# Fitting an antibody to a charged PepSY surface

An arginine sits on one strand of a PepSY domain-containing protein from Elstera, with lysines, a histidine and acidic residues nearby. This charged face is the target for an antibody Fv, the paired heavy and light variable domains. Every structure and outcome here is a prediction, and none rests on measured binding.

Target sequence: MLRFASAALALTLIAGGASAATLCKPAATPVSEDSVREMLTGKGYKDLKFGKDDGCMEAKGHNAAGKRVEIYIDPANGQIVKVKGE

Starting antibody: VH: QVQLQESGPGLVKPSETLSLTCTVSGGSISRDDWSWIRQPPGKGLEWIGYIYSSGSTKYNPSLKSRVTISVDTSKKQFSLKLSSVTAADTAVYYCARDDGRMTFDGLDIWGQGTMVTVSS VL: QSALTQPASVSGSPGQSITISCTGTSSDVSSLEYVSWYQQHPGKAPKFMIYDVSKRYSGVSNRFSGSKSGNTASLTISGLQAEDEADYYCSSFDDNDNGAFGGGTKLTVL

Predicted complex (target, then binder):
């Protein structure tokens, strides 16, 4: 009984490794920061800084009206998935 | 490692222009955003303004008519000019960095500060 | 008048936890999406501690944590130590990039 309970506890720990959901899935070969900067600048965004958040590439800066924005980009394809502050 | 040092006159006469320089060592000036902050004796922090890596500026509205922040990339310096000073402008003045490779929206490296007294 | 309100002082004993509040007094800063926390020891420049409400800057002890609820951000310091005695400032930006610091909180460790 106790021997099987110990084995079951070990299997429970292995099964408990389910990953938390994130907004984006990280990419092994993410799109370049320069390509994303060019695309966002073309849309009127400026003062851009890049980081990572929630599995996404994150850009912080200002829109054309001067408002602070956070832009979440899918690292696999360079598409905007979320914008905060607009 | 990036280090910042403020320099300029410690004493300024009323109605004149306060002029300070921040010298950046150990890194590039062209990638980051830069800020000036002041702290009157015994009081809290007040931001003066930002200059972004693009060259755009944003100034505290209460100071905007008197403030100019500029960058000299070749000297790795950025500067503050505050015109028409009064005793109310007496403070410790800090320069600080917002790291352009991060999304902090915060000032991660500060100079030591320099005391500026406005007195006749 | 600061757009961010902090208590003037807080105190605690070594080993205790304390919390410093930072409340937005303007609708533009009420979201508190961009809250940072700074520690300032006497005669020294402020030190960057917390950004984006709850993220610790590199090298900052995990005894420091940040959070928010509504228009109030909080800095919690657990396991108080004598070296934690300092002034603490919150900072945020509104949507138009107008920055503000809170008035500061003096932490005394008794």
């Amino acid at each position: 009984m106790l021997r099987f309970a110990s084995a079951a506890l070990a299997l429970t720990l292995i099964a408990g490794g389910a990953s938390a959901a994130t907004l984006c899935k990280p990419a092994a070969t993410p799109v370049s920061e320069d390509s994303v900067r060019e695309m966002l600048t073309g849309k009127g965004y400026k003062d851009l800084k890049f980081g990572k958040d929630d599995g996404c590439m994150e850009a912080k800066g200002h829109n054309a009206a001067g408002k602070r924005v956070e832009i979440y980009i899918d690292p696999a394809n360079g598409q905007i998935v979320k914008v905060k502050g607009e | 490692q990036v280090q910042l040092q403020e320099s300029g006159p410690g004493l300024v006469k009323p109605s004149e222009t306060l002029s300070l320089t921040c010298t950046v060592s150990g890194g590039s000036i062209s990638r980051d955003d830069w800020s000036w902050i002041r702290q009157p004796p015994g009081k809290g922090l007040e931001w003066i303004g930002y200059i972004y890596s693009s060259g755009s500026t944003k100034y505290n509205p209460s100071l905007k008519s008197r403030v100019t922040i500029s960058v000299d990339t070749s000297k790795k310096q950025f500067s503050l000019k505050l015109s028409s000073v009064t005793a109310a402008d007496t403070a410790v003045y800090y320069c600080a960095r917002d790291d352009g490779r991060m999304t902090f929206d915060g000032l991660d490296i500060w100079g030591q500060g320099t005391m500026v007294t406005v007195s006749s | 008048q600061s757009a961010l309100t902090q208590p003037a002082s807080v105190s605690g004993s070594p080993g205790q936890s304390i919390t410093i509040s930072c409340t937005g007094t303007s609708s533009d800063v009420s979201s508190l999406e961009y809250v940072s926390w700074y520690q300032q020891h006497p005669g020294k420049a402020p030190k960057f501690m917390i950004y984006d409400v709850s993220k610790r800057y590199s090298g900052v002890s995990n005894r420091f944590s940040g959070s928010k609820s509504g228009n109030t951000a909080s800095l919690t310091i657990s396991g108080l130590q004598a070296e934690d005695e300092a002034d603490y400032y919150c900072s945020s930006f509104d949507d138009n990039d107008n920055g503000a610091f809170g008035g500061g909180t003096k932490l005394t460790v008794l």

Numbering runs sequentially along each chain, rather than following an antibody scheme. Antibody residues are marked heavy or light, and the arginine is the target's Arg68. Each variant is compared with the reference, the best design so far.

## The third light-chain loop

Problem: Light Asp97 forms a salt bridge with target Arg68 and a hydrogen bond with His62, packing against both. Does D97L do anything to predicted binding at all?

Solution: Yes, it weakens it greatly. The variant has no reliable pose, but leucine can supply neither the charge nor the hydrogen bond, which likely explains the loss.

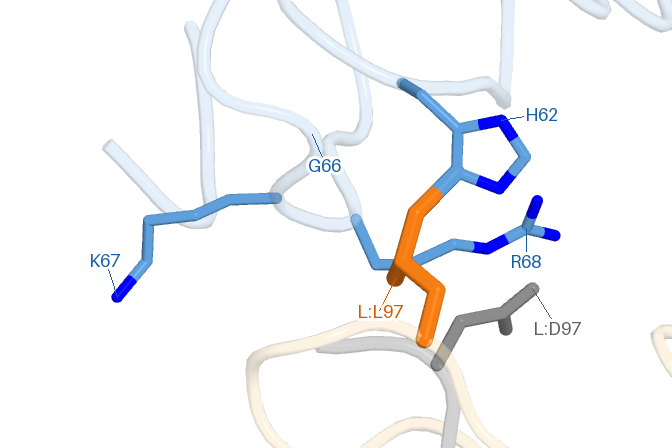
Light D97L near target His62 and Arg68, with the old side chain gray, the new one orange and target residues blue. The close-ups each come from a single predicted structure, whose polar contacts are dashed; the description keeps to bonds found in a majority of the models.

Problem: Will light D97R, replacing that same partner of target His62 and Arg68, let the antibody engage more strongly?

Solution: No, less strongly, the prediction says. No dependable pose emerges. Arginine presumably repels Arg68, and both substitutions suggest that this spot prefers an acid.

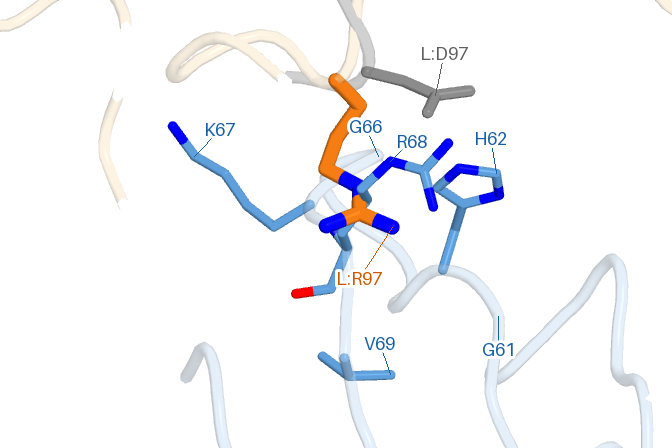
Light D97R laid onto the reference pose, beside target His62 and Arg68.

Problem: Light Asn96 only grazes target Gly66 and Lys67. How does predicted affinity change with N96L?

Solution: It holds steady. Leucine rests against Lys67 and the pose shifts, but this peripheral contact seems to add little. The starting design remains the reference.

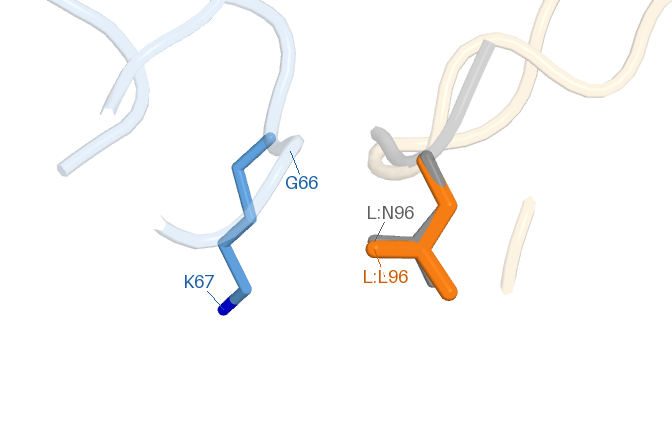
Light N96L near target Gly66 and Lys67, with the old antibody laid onto the new pose.

Problem: Light Phe93 lies against target Arg68. With F93E, is binding tightened or loosened?

Solution: Greatly loosened, by the look of the prediction, and the pose is uncertain. An acid might seem a natural partner, but Arg68 already pairs with light Asp97 and heavy Asp105. An aromatic face probably serves it better than another charge.

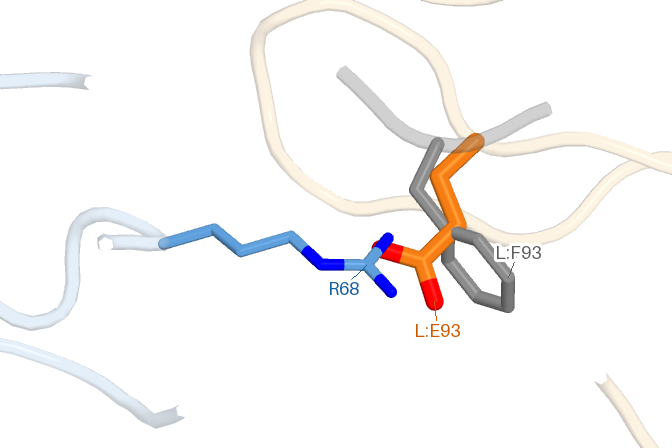
Light F93E beside target Arg68.

## The heavy-chain loops near Asp47 and Lys49

Problem: Heavy Asp98 makes a salt bridge with target Lys49, which heavy Gly100 just brushes. What happens when the antibody carries D98H/G100P?

Solution: Predicted binding deteriorates, with no trustworthy pose. Histidine removes a negative charge and proline restricts the loop's backbone, so either could be responsible.

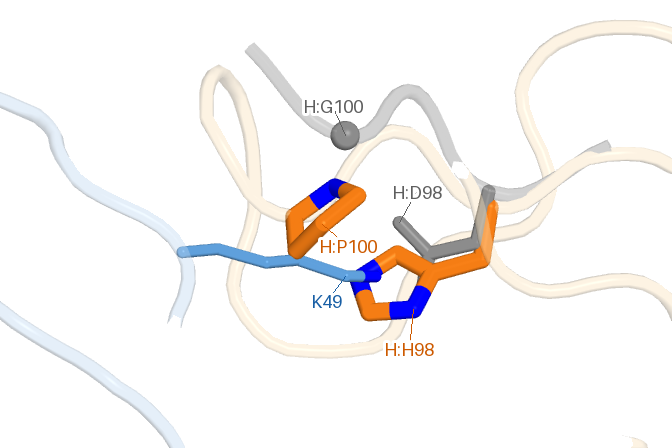
Heavy D98H/G100P laid onto the reference pose near target Lys49.

Problem: Heavy Tyr52 leans on target Asp47 and His62, while heavy Arg101 has only marginal contact with Phe50. Does Y52I/R101S do anything to binding?

Solution: Yes, it is predicted to weaken it. The complex cannot be placed with confidence. Branched isoleucine may fit poorly, or Arg101 may support its loop; the pair cannot tell us which.

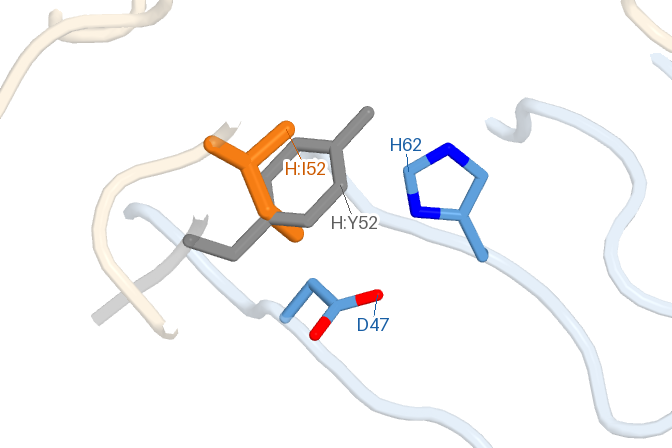
Heavy Y52I beside target Asp47 and His62.

## The light chain along Arg68 and Glu70

Problem: Light Tyr34 rests on target Arg68 and Glu70. Will Y34W let the antibody engage more strongly?

Solution: Yes, more strongly, according to the prediction, and this variant becomes the reference. In a shifted pose, tryptophan covers Arg68, Val69, Glu70, Lys84 and Gly85 and hydrogen-bonds to Glu70. Light Glu33 also gains a backbone hydrogen bond to Lys84. The larger ring system likely helps by spanning neighboring strands while still offering a hydrogen-bond donor.

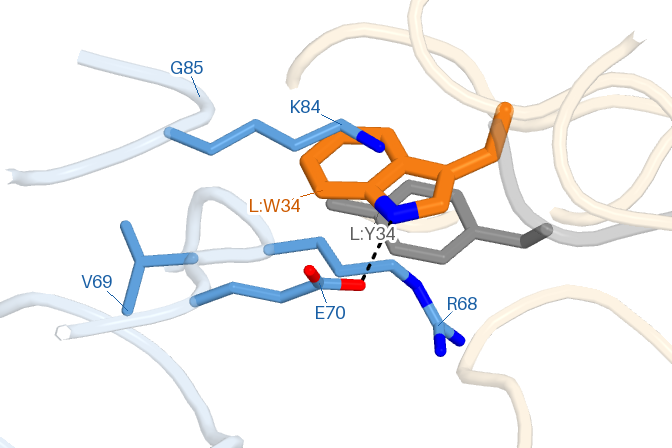
Light Y34W against target Arg68, Val69, Glu70, Lys84 and Gly85.

Problem: Light Glu33 now has that backbone bond to target Lys84, and light Phe93 still meets Arg68. How does predicted affinity change with E33W/F93L?

Solution: It falls sharply, leaving no credible pose. Losing the ring at position 93 is a plausible cause, although a bulky tryptophan at 33 could also disturb the fit.

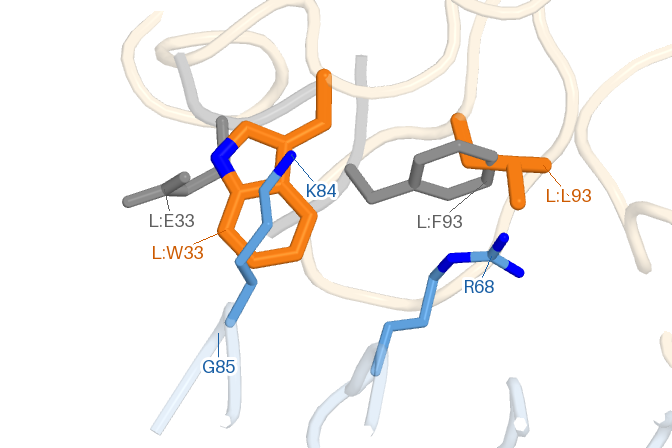
Light E33W/F93L near target Arg68, Lys84 and Gly85.

## Around the lysines and Arg68

Problem: Heavy Ser53 sits at the edge of target Lys49's reach. With S53G, is binding tightened or loosened?

Solution: Loosened, in the model. Glycine keeps no consistent target contact, but so little was there before that contacts hardly explain the result. Serine may help shape its loop.

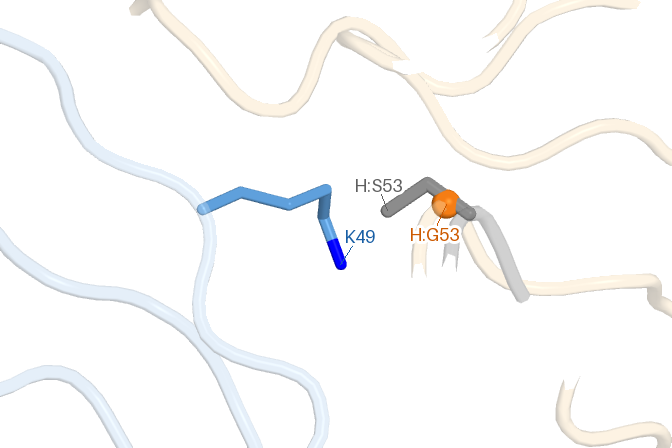
Heavy S53G near target Lys49.

Problem: Heavy Met102 only skims target Lys60. What happens when the antibody carries M102Q?

Solution: Predicted binding improves, and M102Q joins light Y34W in the reference. Gln102 makes a backbone hydrogen bond with Lys60, heavy Asp98 gains a salt bridge to that lysine, and heavy Thr103 settles against target Asp53 and Glu58. The polar residue may let the whole loop sit better on this charged surface.

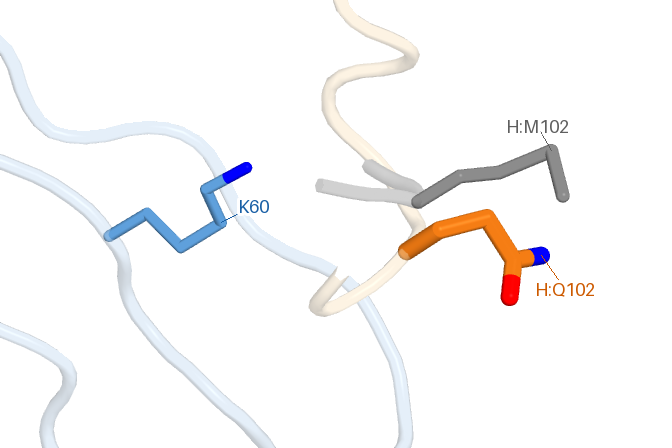
Heavy M102Q beside target Lys60.

Problem: In this reference, light Glu33 brushes target Lys84 and Gly85, while light Trp34 covers its patch from Arg68 to Gly85. Does E33S/W34Y do anything to binding?

Solution: Yes, it weakens predicted binding. Tyrosine hydrogen-bonds to Glu70 but packs only against that residue and Arg68, and serine makes little contact. As the pose shifts, heavy Asp98 and Thr103 gain contacts with target Lys49, while heavy Ser54 and Ser56 lose contacts with Asp47. The smaller ring may be the cause, though the mutations are not separated here.

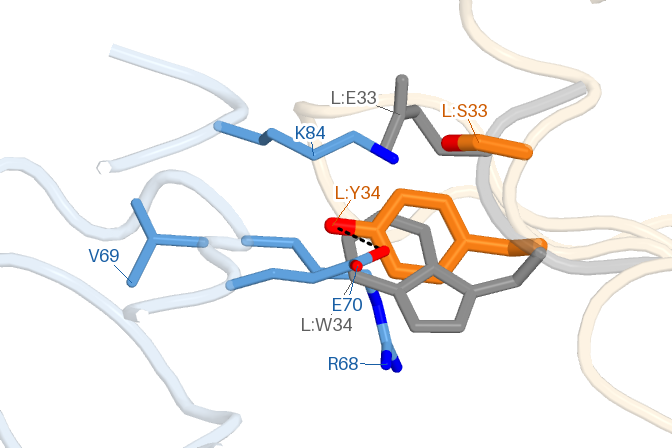
Light E33S/W34Y near target Arg68, Glu70 and Lys84, with the old antibody laid onto the new pose.

Problem: Light Phe93 still presses on target Arg68. Will F93S let the antibody engage more strongly?

Solution: No, far less strongly, by prediction. Serine scarcely reaches Arg68, and heavy Asp98 and Asp105 both lose their salt bridges to target Lys60. The phenyl ring seems to help seat both antibody chains.

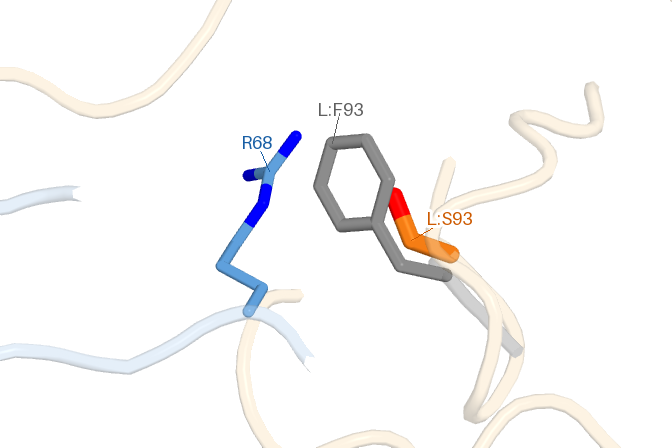
Light F93S beside target Arg68.

Problem: Heavy Tyr52 now rests on target His62, and heavy Thr103 on target Asp53 and Glu58. How does predicted affinity change with Y52L/T103F?

Solution: It rises, and both mutations enter the reference. Leu52 meets Asp47, while Phe103 spreads over Lys49, Phe50, Gly51, Glu58 and Lys60. Heavy Asp105 and light Glu33 gain packing, although heavy Gln102 loses its backbone bond and heavy Asp33 its packing on Lys49. Glycine's lack of a side chain plausibly leaves room for a ring between the lysines, but neither mutation can be credited alone.

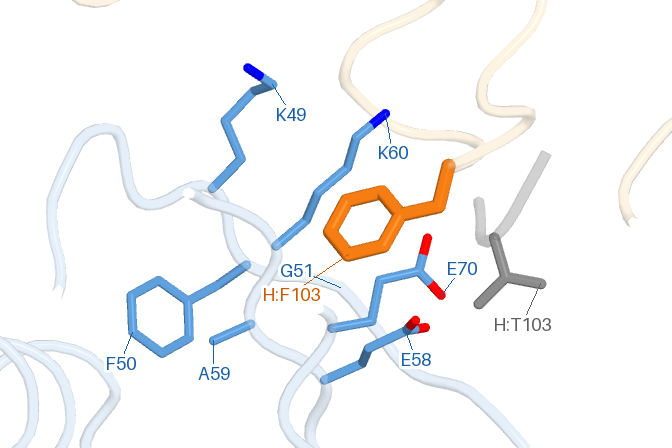
Heavy T103F against target Lys49, Phe50, Gly51, Glu58 and Lys60.

## The heavy-chain rim and the aromatic contacts

Problem: Heavy Asp33 forms a salt bridge with target Lys49, and light Phe93 lies on Arg68. With heavy D33E and light F93Y together, is binding tightened or loosened?

Solution: Loosened, by the look of the model. Heavy Glu33 bridges to both Lys49 and Arg68, and tyrosine keeps the ring contact, yet heavy Ser54 loses its hold on target Asp47. The longer acid or the added hydroxyl may nudge the interface out of alignment.

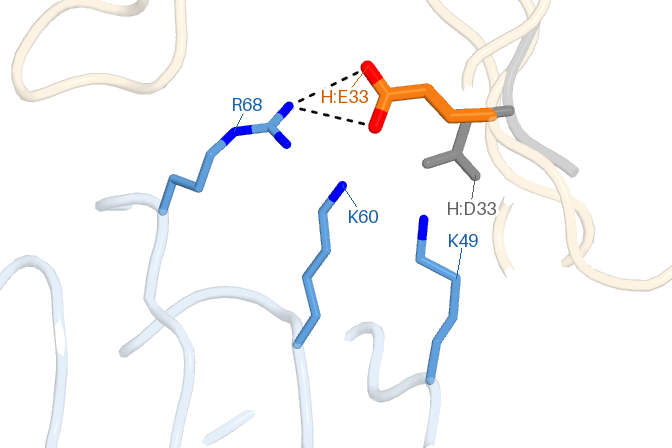
Heavy D33E among target Lys49, Lys60 and Arg68.

Problem: Heavy Arg31 and Ser53 each make only glancing contact with target Lys49. What happens when the antibody carries R31S/S53L?

Solution: Predicted binding deteriorates severely. Neither new residue holds a lasting target contact, and such minor losses do not explain the drop. As with S53G, an effect on loop shape is possible.

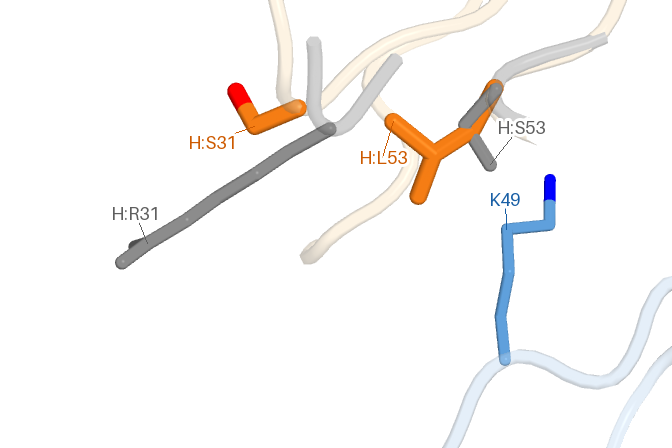
Heavy R31S/S53L near target Lys49.

Problem: Light Trp34 covers target Arg68, Val69, Glu70, Lys84 and Gly85, with a hydrogen bond to Glu70. Does W34Y alone do anything to binding?

Solution: Yes, it greatly weakens predicted binding. Tyrosine touches only Arg68 and Glu70, without the hydrogen bond, and heavy Asp105, light Glu33 and light Asp95 all lose packing on target lysines. This isolated reversal supports the idea that tryptophan's breadth steadies the interface.

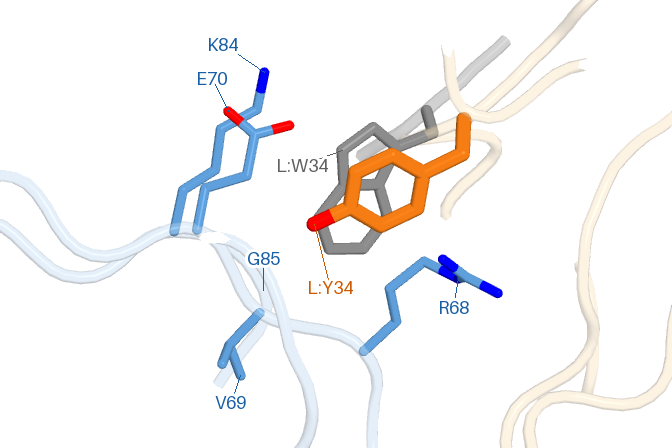
Light W34Y beside target Arg68, Val69, Glu70, Lys84 and Gly85.

Problem: Heavy Ser56 hydrogen-bonds to target Asp47. Will S56E let the antibody engage more strongly?

Solution: No, it is expected to engage less strongly. Glutamate puts a negative charge beside Asp47, likely trading a hydrogen bond for repulsion. A new salt bridge between light Lys55 and target Asp53 does not make up the difference.

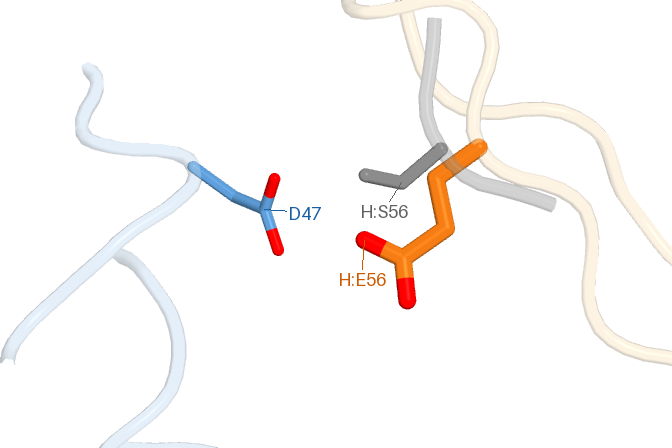
Heavy S56E beside target Asp47.

Problem: Heavy Gly100 just grazes target Lys49, while heavy Phe103 fills the patch around Gly51. How does predicted affinity change with G100M/F103A?

Solution: It falls. Methionine lies against Lys49 and Lys60, but alanine offers only a backbone hydrogen bond to Lys60, and heavy Ser54 and Asp105 lose packing. The missing ring is a likely cause, though replacing glycine may also cost something.

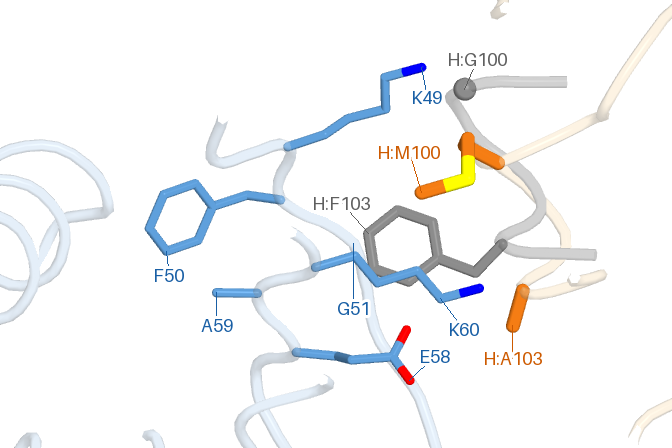
Heavy G100M/F103A near target Lys49, Phe50, Gly51, Glu58 and Lys60.

## What this surface wants

The best design carries light Y34W and heavy Y52L/M102Q/T103F. It is predicted to bind far better than the start, with moderate confidence in the modelled interface.

Final antibody: VH: QVQLQESGPGLVKPSETLSLTCTVSGGSISRDDWSWIRQPPGKGLEWIGYILSSGSTKYNPSLKSRVTISVDTSKKQFSLKLSSVTAADTAVYYCARDDGRQFFDGLDIWGQGTMVTVSS VL: QSALTQPASVSGSPGQSITISCTGTSSDVSSLEWVSWYQQHPGKAPKFMIYDVSKRYSGVSNRFSGSKSGNTASLTISGLQAEDEADYYCSSFDDNDNGAFGGGTKLTVL

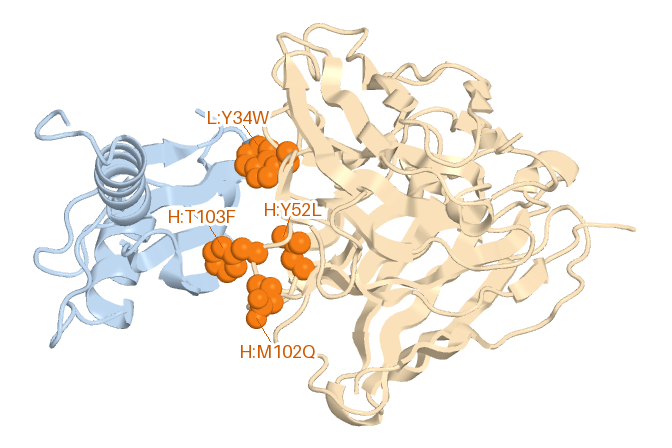
The final complex, with the target pale blue, the antibody pale orange and side chains changed from the start as orange spheres.

The predictions favor aromatic rings lying across the target's strands and long charged side chains: light Phe93 on Arg68, light Trp34 reaching from Arg68 to Gly85, and heavy Phe103 over Gly51. The evidence is clearest for the two light-chain rings, since Phe103 arrived together with heavy Leu52.

Around the rings, they favor aspartates facing positive charges: light Asp97 at Arg68, heavy Asp33 at Lys49, heavy Asp98 at Lys60, and heavy Asp105 between Lys60 and Arg68. Light Asp95 and Asp52 add bridges to target Lys67 and Lys84. Target Asp47 suits small hydrogen-bond donors, here heavy Ser54 and Ser56, and glutamine is preferred to methionine at heavy 102.

The predictions argue against shrinking the rings, removing the acid at light 97, or putting an acid at light 93 or beside target Asp47. They also favor leaving heavy Ser53 in place, even though it hardly touches the target.